The target is the bacterial KorA protein: MKMIEQNSVDIAFSQKAAREITVVMRSKREWYFTFIADDPVTGKPNKYTLLTQRGKLRTWADPKYLFKFLHERGVIYGNFKLNQDEKHETNKYSSNSSP

The starting antibody Fv, numbered sequentially along each chain (H: for heavy, L: for light, no prefix for KorA): VH: QVQLVQSGAEVKKPGASVKVSCKAFGYIFTAYSIHWVRQAPGQGLEWVGWITTEDGSTRYAQKFQGRVTMTRDTSISTAYMELSRLRSDDTAVYYCARSIIIYRPHFDSWGQGTMVTVSS VL: DIQMTQSPSSVSASVGDRVTIACQASQYIRSALNWYQQRPGKAPQLLIYKASTLQSGVPSRFSGSGSGTDFTLTINSLQPEDFATYYCQQSRSVPFTFGGGTKLEIK

Modelled complex:
């Protein structure tokens, strides 16, 4: 997962280069988003997320403000990942997924 | 304030190597790529290659393949370009420039340039 | 490689004039075209990316147009600081080639 600054996110969204926009609940007070875009040279898909100015993952305590942020950038649909721990979810769901 | 500061001018003999540095300020170094562009005296701009600073992956223009090596040190926010087996037609100003790593490249900040002179 | 052809190679104009500079790609590049300004003895500066998007801080007298293979940079009401060399660059595929430049001189 590659971490980029807001200017790069704004360009990706305005150029319609972002797809599979996903809101992730890491905890009840810790929400962030990811998206997929193609590497401009290799054509391979990469996963991206937003950094803060201090170089940390940008998160929101209240998801209302995350959805506002996305909507202001033209996002009208996306995906949700409401599981709090991917390691914990993988152990729970990967072995028992009902066909 | 985004700034790229390059190392000083170099004078080299044919067959030698040169290594130019480019130190980044005012932004998250690993969130952008570094491209290298050269300009021979009185001539236009020529793209040399780029490095993805996060993982160190590189891509070079075909004419430099085998003679150029681009590296970086993320701990000091510095990119490097080394050009080996120098010849007189490598005499140029070498620029570093940053680009976003998503969508099509465009060079929104440039270093001041480093003159490399190759003469016997 | 995609070749970029600029015309004219030089142009003489007066302050207040409107100038256009053309750039043609040897292959279809959609809108993957950038414009740079280089003043004498200075590094290039980005003016326009994606053919028509003005970089932050660039005066509105600069504009870009075109898509596919044919692109134009327009400077309305030239100012003294606009006398420089202008380069187009394609960003569609490696190597990201530049045009040969257009030198804008005082008449």
């Amino acid at each position: 997962m590659k971490m980029i600054e807001q200017n790069s996110v704004d360009i990706a969204f305005s150029q319609k280069a972002a797809r599979e926009i996903t809101v992730v609940m890491r905890s009840k007070r810790e929400w962030y988003f990811t998206f997929i875009a193609d590497d401009p040279v290799t054509g391979k898909p990469n996963k991206y997320t937003l950094l803060t100015q201090r170089g940390k993952l940008r998160t929101w305590a209240d998801p209302k403000y995350l959805f506002k942020f996305l909507h202001e950038r033209g996002v009208i649909y996306g995906n949700f990942k409401l599981n709090q721990d991917e390691k914990h979810e993988t152990n729970k769901y990967s072995s028992n997924s009902s066909p | 304030q985004v700034q790229l500061v390059q190392s000083g001018a170099e004078v080299k003999k044919p067959g030698a190597s040169v290594k130019v540095s480019c130190k980044a300020f005012g932004y998250i170094f690993t969130a952008y790529s570094i491209h290298w562009v050269r300009q021979a005296p009185g001539q236009g701009l020529e793209w040399v290659g780029w490095i993805t600073t996060e993982d160190g992956s590189t891509r070079y223009a075909q004419k430099f393949q085998g003679r150029v090596t681009m590296t970086r040190d993320t701990s000091i926010s510095t990119a490097y370009m080394e050009l080996s087996r120098l010849r007189s037609d490598d005499t140029a100003v070498y620029y570093c420039a940053r680009s976003i790593i998503i969508y099509r490249p465009h060079f929104d900040s440039w270093g001041q340039g480093t003159m490399v002179t190759v003469s016997s | 490689d995609i070749q970029m052809t600029q015309s004219p190679s030089s142009v003489s104009a007066s302050v207040g004039d409107r100038v256009t500079i053309a750039c043609q790609a040897s292959q279809y590049i959609r809108s993957a075209l950038n414009w740079y300004q280089q003043r004498p003895g200075k590094a290039p500066q980005l003016l326009i990316y994606k053919a028509s998007t003005l970089q932050s801080g660039v005066p509105s007298r600069f504009s870009g147009s075109g898509s596919g293979t044919d692109f134009t940079l327009t400077i309305n009401s030239l100012q003294p600081e606009d006398f420089a060399t202008y380069y187009c660059q394609q960003s569609r595929s490696v190597p990201f080639t530049f045009g040969g430049g257009t030198k804008l001189e005082i008449k």

Every structure and change in binding described here is computed rather than measured.

Does H:Y32R increase binding, decrease it or leave it unchanged? Predicted binding decreases sharply. The tyrosine, in CDR-H1, rests against KorA's E5 and hydrogen-bonds to it. Arginine might seem a natural partner for a glutamate, yet the mutant has no reliably modelled complex, which suggests that opposite charge cannot replace the ring's fit.

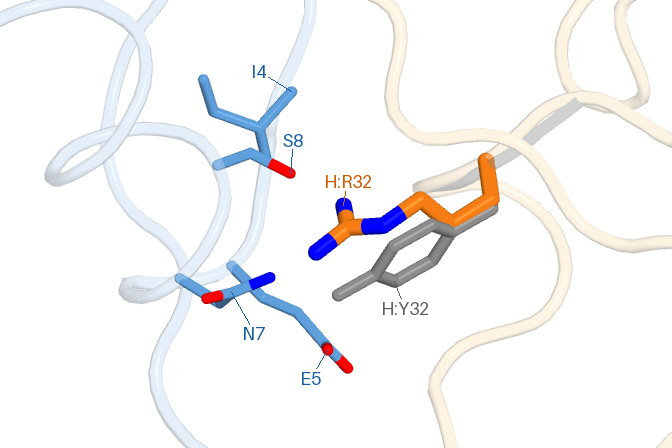
H:Y32R laid onto the earlier pose near I4, E5, N7 and S8, with the old side chain gray, the new one orange and KorA's residues blue. Here and below, any dashes link polar atoms that lie close in one sampled model; the text counts only contacts that most of the models share.

True or false: H:R104K/L:Y49M makes a weaker binder? False, it is predicted to be stronger and becomes the incumbent. In CDR-H3, the lysine gives up arginine's hydrogen bond to the P40 backbone and only grazes that residue. The framework methionine settles against I11, which the tyrosine hardly reached. Elsewhere, H:I101 gains a backbone hydrogen bond to Y48, and H:P105 now leans on P40. Better nonpolar packing may outweigh the lost bond, but neither substitution can take the credit alone.

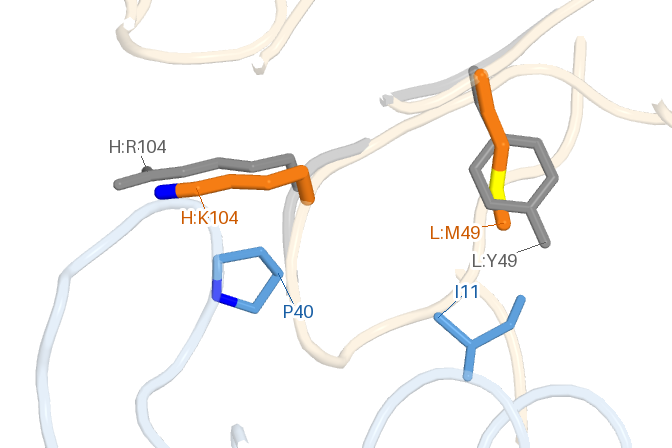
H:R104K/L:Y49M beside P40 and I11, with the old binder laid onto the new pose.

Would L:F96G be a step backward? Yes, modelled binding worsens greatly. This CDR-L3 phenylalanine lies against V41 in a KorA loop. Glycine leaves no side chain to cover that greasy surface and may also loosen CDR-L3. No convincing bound arrangement emerges.

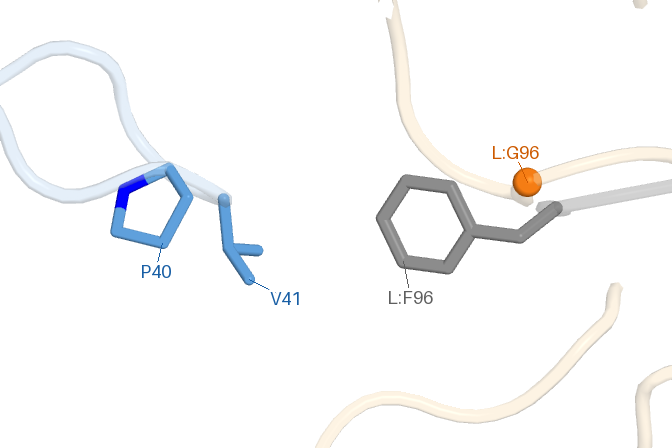
L:F96G beside KorA's P40 and V41.

Does H:Y32M raise binding, lower it or leave it alone? It lowers predicted binding steeply, and the antibody's placement becomes uncertain. Methionine offers bulk, but it lacks both the flat ring and the hydroxyl that tyrosine presents to E5. Hydrophobicity alone seems insufficient here.

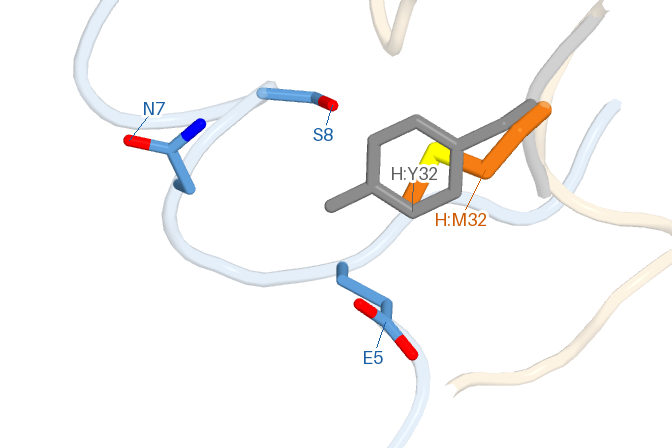
H:Y32M laid onto the earlier pose near E5, N7 and S8.

Is it true that H:A31M weakens the binder? True, the prediction is much weaker. The alanine in CDR-H1 tucks its methyl group against I4. A long methionine may crowd that spot, although there is no trustworthy structure of the mutant complex to confirm a clash.

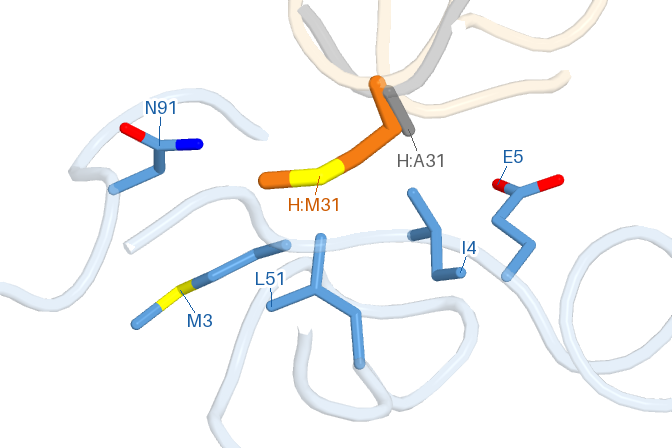
H:A31M laid onto the earlier pose near M3, I4, E5 and L51.

Would L:V94L set the binder back? No, in the prediction it is more like standing still, and the incumbent stays. The longer leucine in CDR-L3 makes real contact with V41, which the valine only brushes. Meanwhile, H:I100 loses its packing against S8, as does H:I101 against Y48, so the gain and losses may cancel.

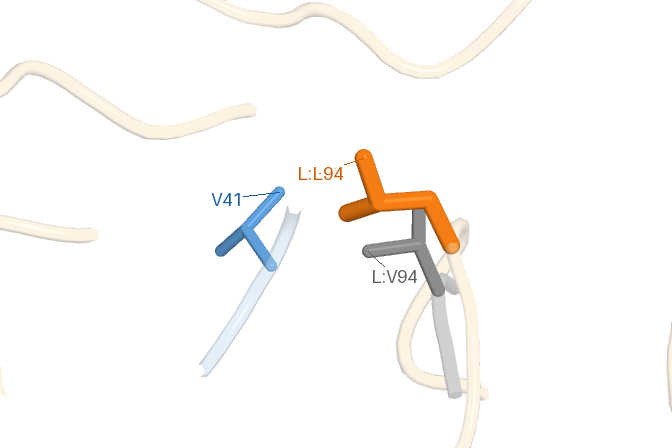
L:V94L beside KorA's V41.

Is binding increased, decreased or unchanged by H:I100L/H:Y103F? Computed binding is greatly decreased. In the incumbent's CDR-H3, H:I100 sits against S8 and I11 on a KorA helix, while H:Y103 covers I11 and Q15 and hydrogen-bonds to the latter. Moving a branch and removing a hydroxyl look like mild changes, yet together they leave no dependable binding mode. Either or both could be responsible.

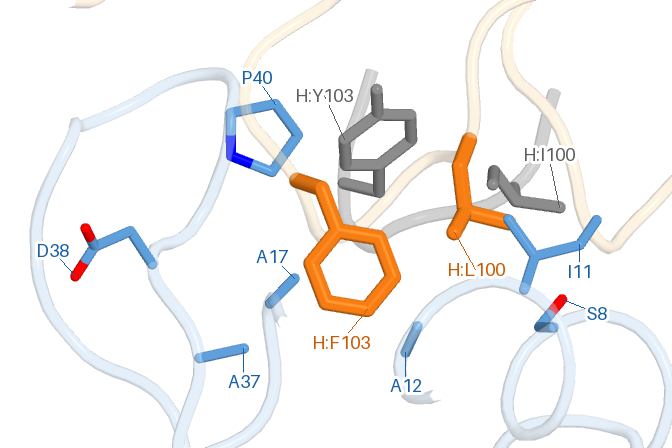
H:I100L/H:Y103F among KorA residues including S8, I11, A12 and A17.

True or false: H:Y32N makes the antibody a weaker binder? True, it is expected to be far weaker, and its position on KorA is unresolved. Asparagine can form hydrogen bonds but is much shorter than tyrosine. Taken with arginine and methionine, this suggests that the E5 site favors tyrosine's combination of reach, ring and hydroxyl.

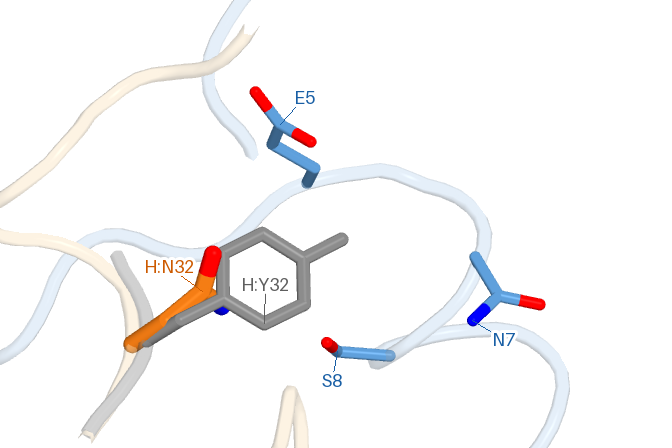
H:Y32N laid onto the earlier pose near E5, N7 and S8.

Is H:Y27Q a step backward? Yes, predicted binding falls a long way, with no credible complex. This CDR-H1 tyrosine only skims E5, so its contact with KorA does not explain the loss. The ring may instead help hold its own loop in shape.

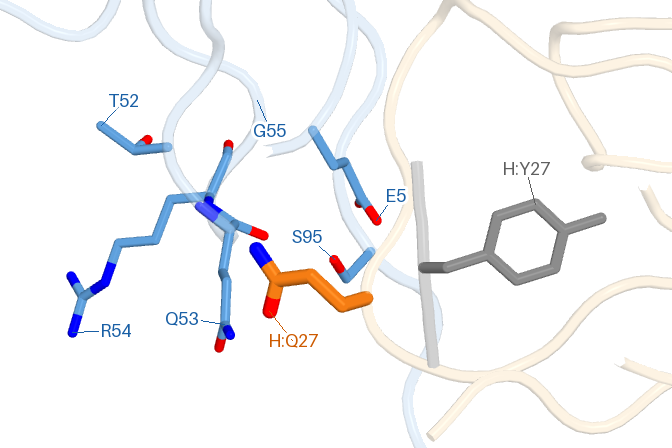
H:Y27Q laid onto the earlier pose near E5, Q53, R54 and G55.

Does binding rise, fall or hold steady with H:Y103F/H:K104G? It is predicted to fall heavily, and the mutant cannot be placed with confidence. Phenylalanine cannot make tyrosine's hydrogen bond to Q15. The lysine has little contact with P40 to lose, but glycine could make CDR-H3 floppier. The two effects cannot be separated here.

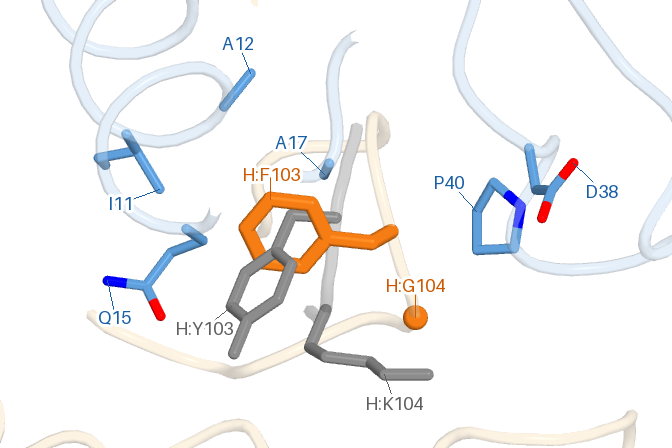
H:Y103F/H:K104G near I11, Q15, D38 and P40.

Is it true that H:Y27T/H:D55L weakens binding? True, modelled binding is much weaker, with no clear docking arrangement. In the incumbent, H:Y27 is marginally in touch with E5, as is CDR-H2's H:D55 with K2, so direct contacts explain little. Losing the ring may again unsettle CDR-H1, and leucine removes a negative charge near KorA's lysine.

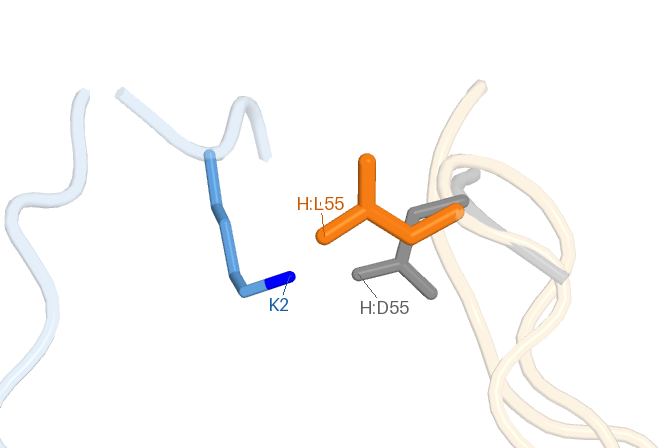
H:D55L laid onto the earlier pose beside K2.

Would H:R59W cost the binder ground? Yes, a great deal of predicted binding is lost. This CDR-H2 arginine lies against V41, presumably using its slender, flexible stem. A broad, rigid tryptophan may not fit the same space, though the mutant's structure is too uncertain to tell.

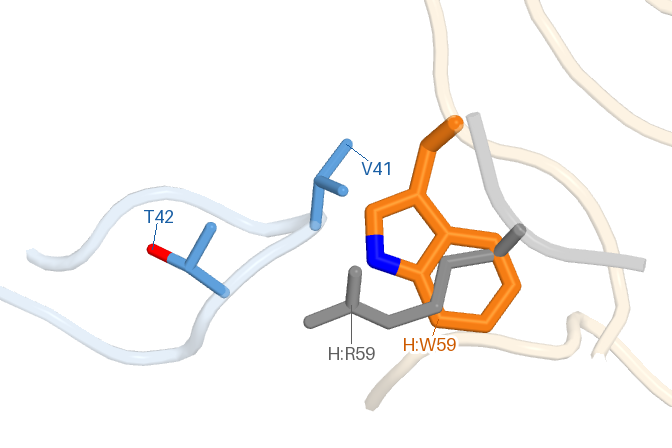
H:R59W beside KorA's V41 and T42.

Does H:E54D increase binding, decrease it or make no difference? Predicted binding increases, and this mutant becomes the incumbent. Both acids form a salt bridge from CDR-H2 to K2, and the shorter aspartate may hold it with less flexibility to give up. The contacts themselves show no obvious gain, and H:Y103 even loses its hydrogen bond to Q15.

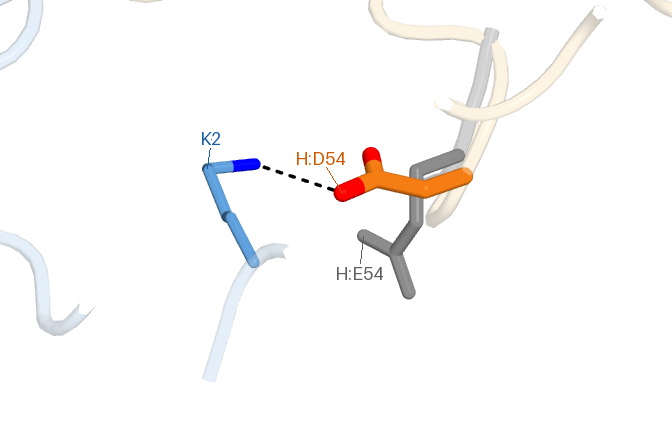
H:E54D beside KorA's K2.

True or false: H:H106F makes a weaker binder? False, computed binding strengthens, and the substitution joins the incumbent. The CDR-H3 histidine scarcely reaches I11, whereas phenylalanine presses against it. A nonpolar ring probably suits this hydrophobic patch of the helix better than a polar one.

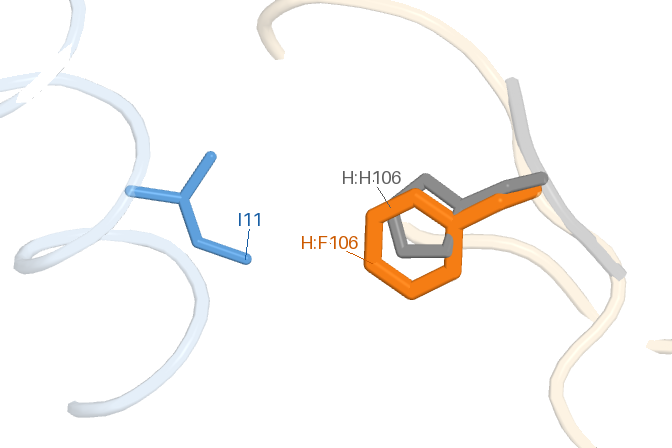
H:H106F beside KorA's I11.

Would H:P105L be a step backward? Yes, predicted binding worsens greatly. Leucine keeps the proline's contact with P40, and H:A31 regains packing against I4. However, H:W50 loses T42, and H:R59 loses both V41 and T42. Proline's rigidity may shape CDR-H3 so that this KorA loop can also rest against CDR-H2.

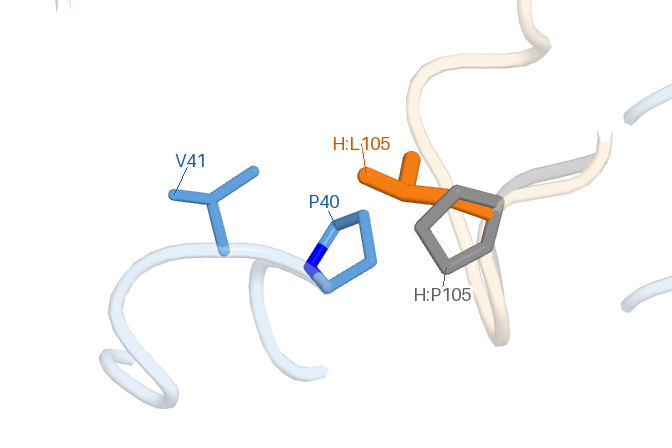
H:P105L beside KorA's P40 and V41.

Does H:I28T/H:Y103I move binding up, down or not at all? Far down, according to the prediction. In CDR-H1, threonine keeps L51, gives up G55 and adds backbone and side-chain hydrogen bonds to E5. H:I103 still covers I11 and Q15, but drops the hydrogen bond to Q15, which is present again in the incumbent. H:I100 gains contact with S8 and H:K104 bonds to the P40 backbone, while H:W50 loses T42 and H:R59 loses V41 and T42. The new hydrogen bonds apparently do not repay these losses, though neither substitution can be singled out.

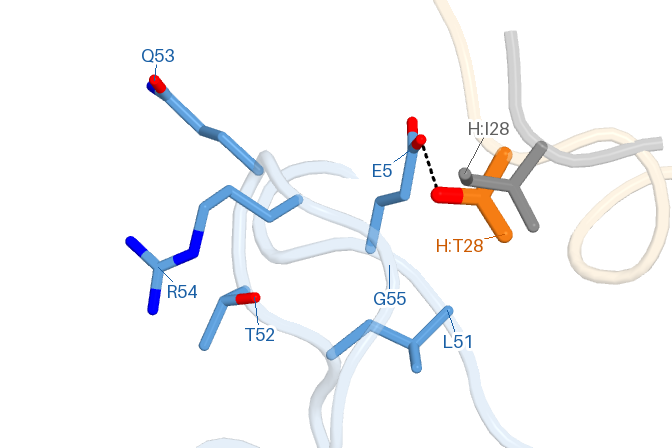
H:I28T near KorA's E5, L51 and G55.

The best design in the series carries H:E54D/H:R104K/H:H106F/L:Y49M and is predicted to bind far better than the start: VH: QVQLVQSGAEVKKPGASVKVSCKAFGYIFTAYSIHWVRQAPGQGLEWVGWITTDDGSTRYAQKFQGRVTMTRDTSISTAYMELSRLRSDDTAVYYCARSIIIYKPFFDSWGQGTMVTVSS VL: DIQMTQSPSSVSASVGDRVTIACQASQYIRSALNWYQQRPGKAPQLLIMKASTLQSGVPSRFSGSGSGTDFTLTINSLQPEDFATYYCQQSRSVPFTFGGGTKLEIK

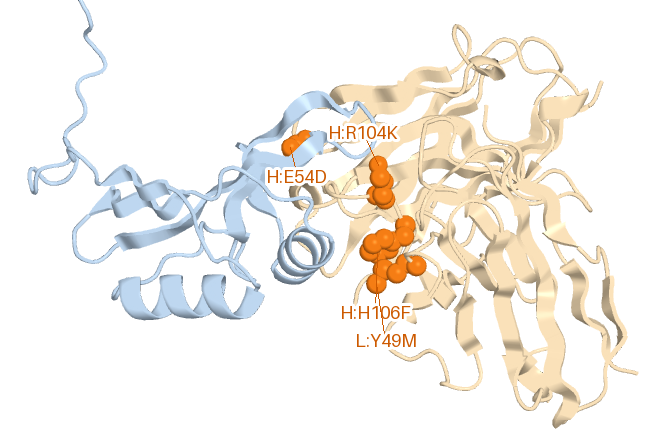
The whole final complex, with KorA pale blue, the binder pale orange and the side chains that differ from the start as orange spheres.

So what does KorA want from a binder? The predictions favor a largely hydrophobic CDR-H3 at the center. H:I102 nestles among I4, S8, A12, F35, A37 and Y48, while H:I101 meets K2 and I4 and bonds through its backbone to Y48. H:I100, H:Y103 and H:F106 gather around I11, where phenylalanine does better than histidine, and H:Y103 and L:K50 cover Q15. The P40 to T42 loop rests against H:P105, H:W50, H:R59 and L:F96. H:K104 and L:M49 are favored as a pair.

Around that center, the predictions favor tyrosine at H:32 for E5, a nonpolar side chain at H:28 for L51 and G55, and acids at H:54 and H:55 for K2, with aspartate preferred at H:54. They argue against adding bulk at H:A31 or H:R59, and against removing the rings of H:Y27, H:Y32, H:P105 or L:F96. H:I28, H:D55, H:I100 and H:Y103 also look worth keeping, though each is changed only alongside another residue.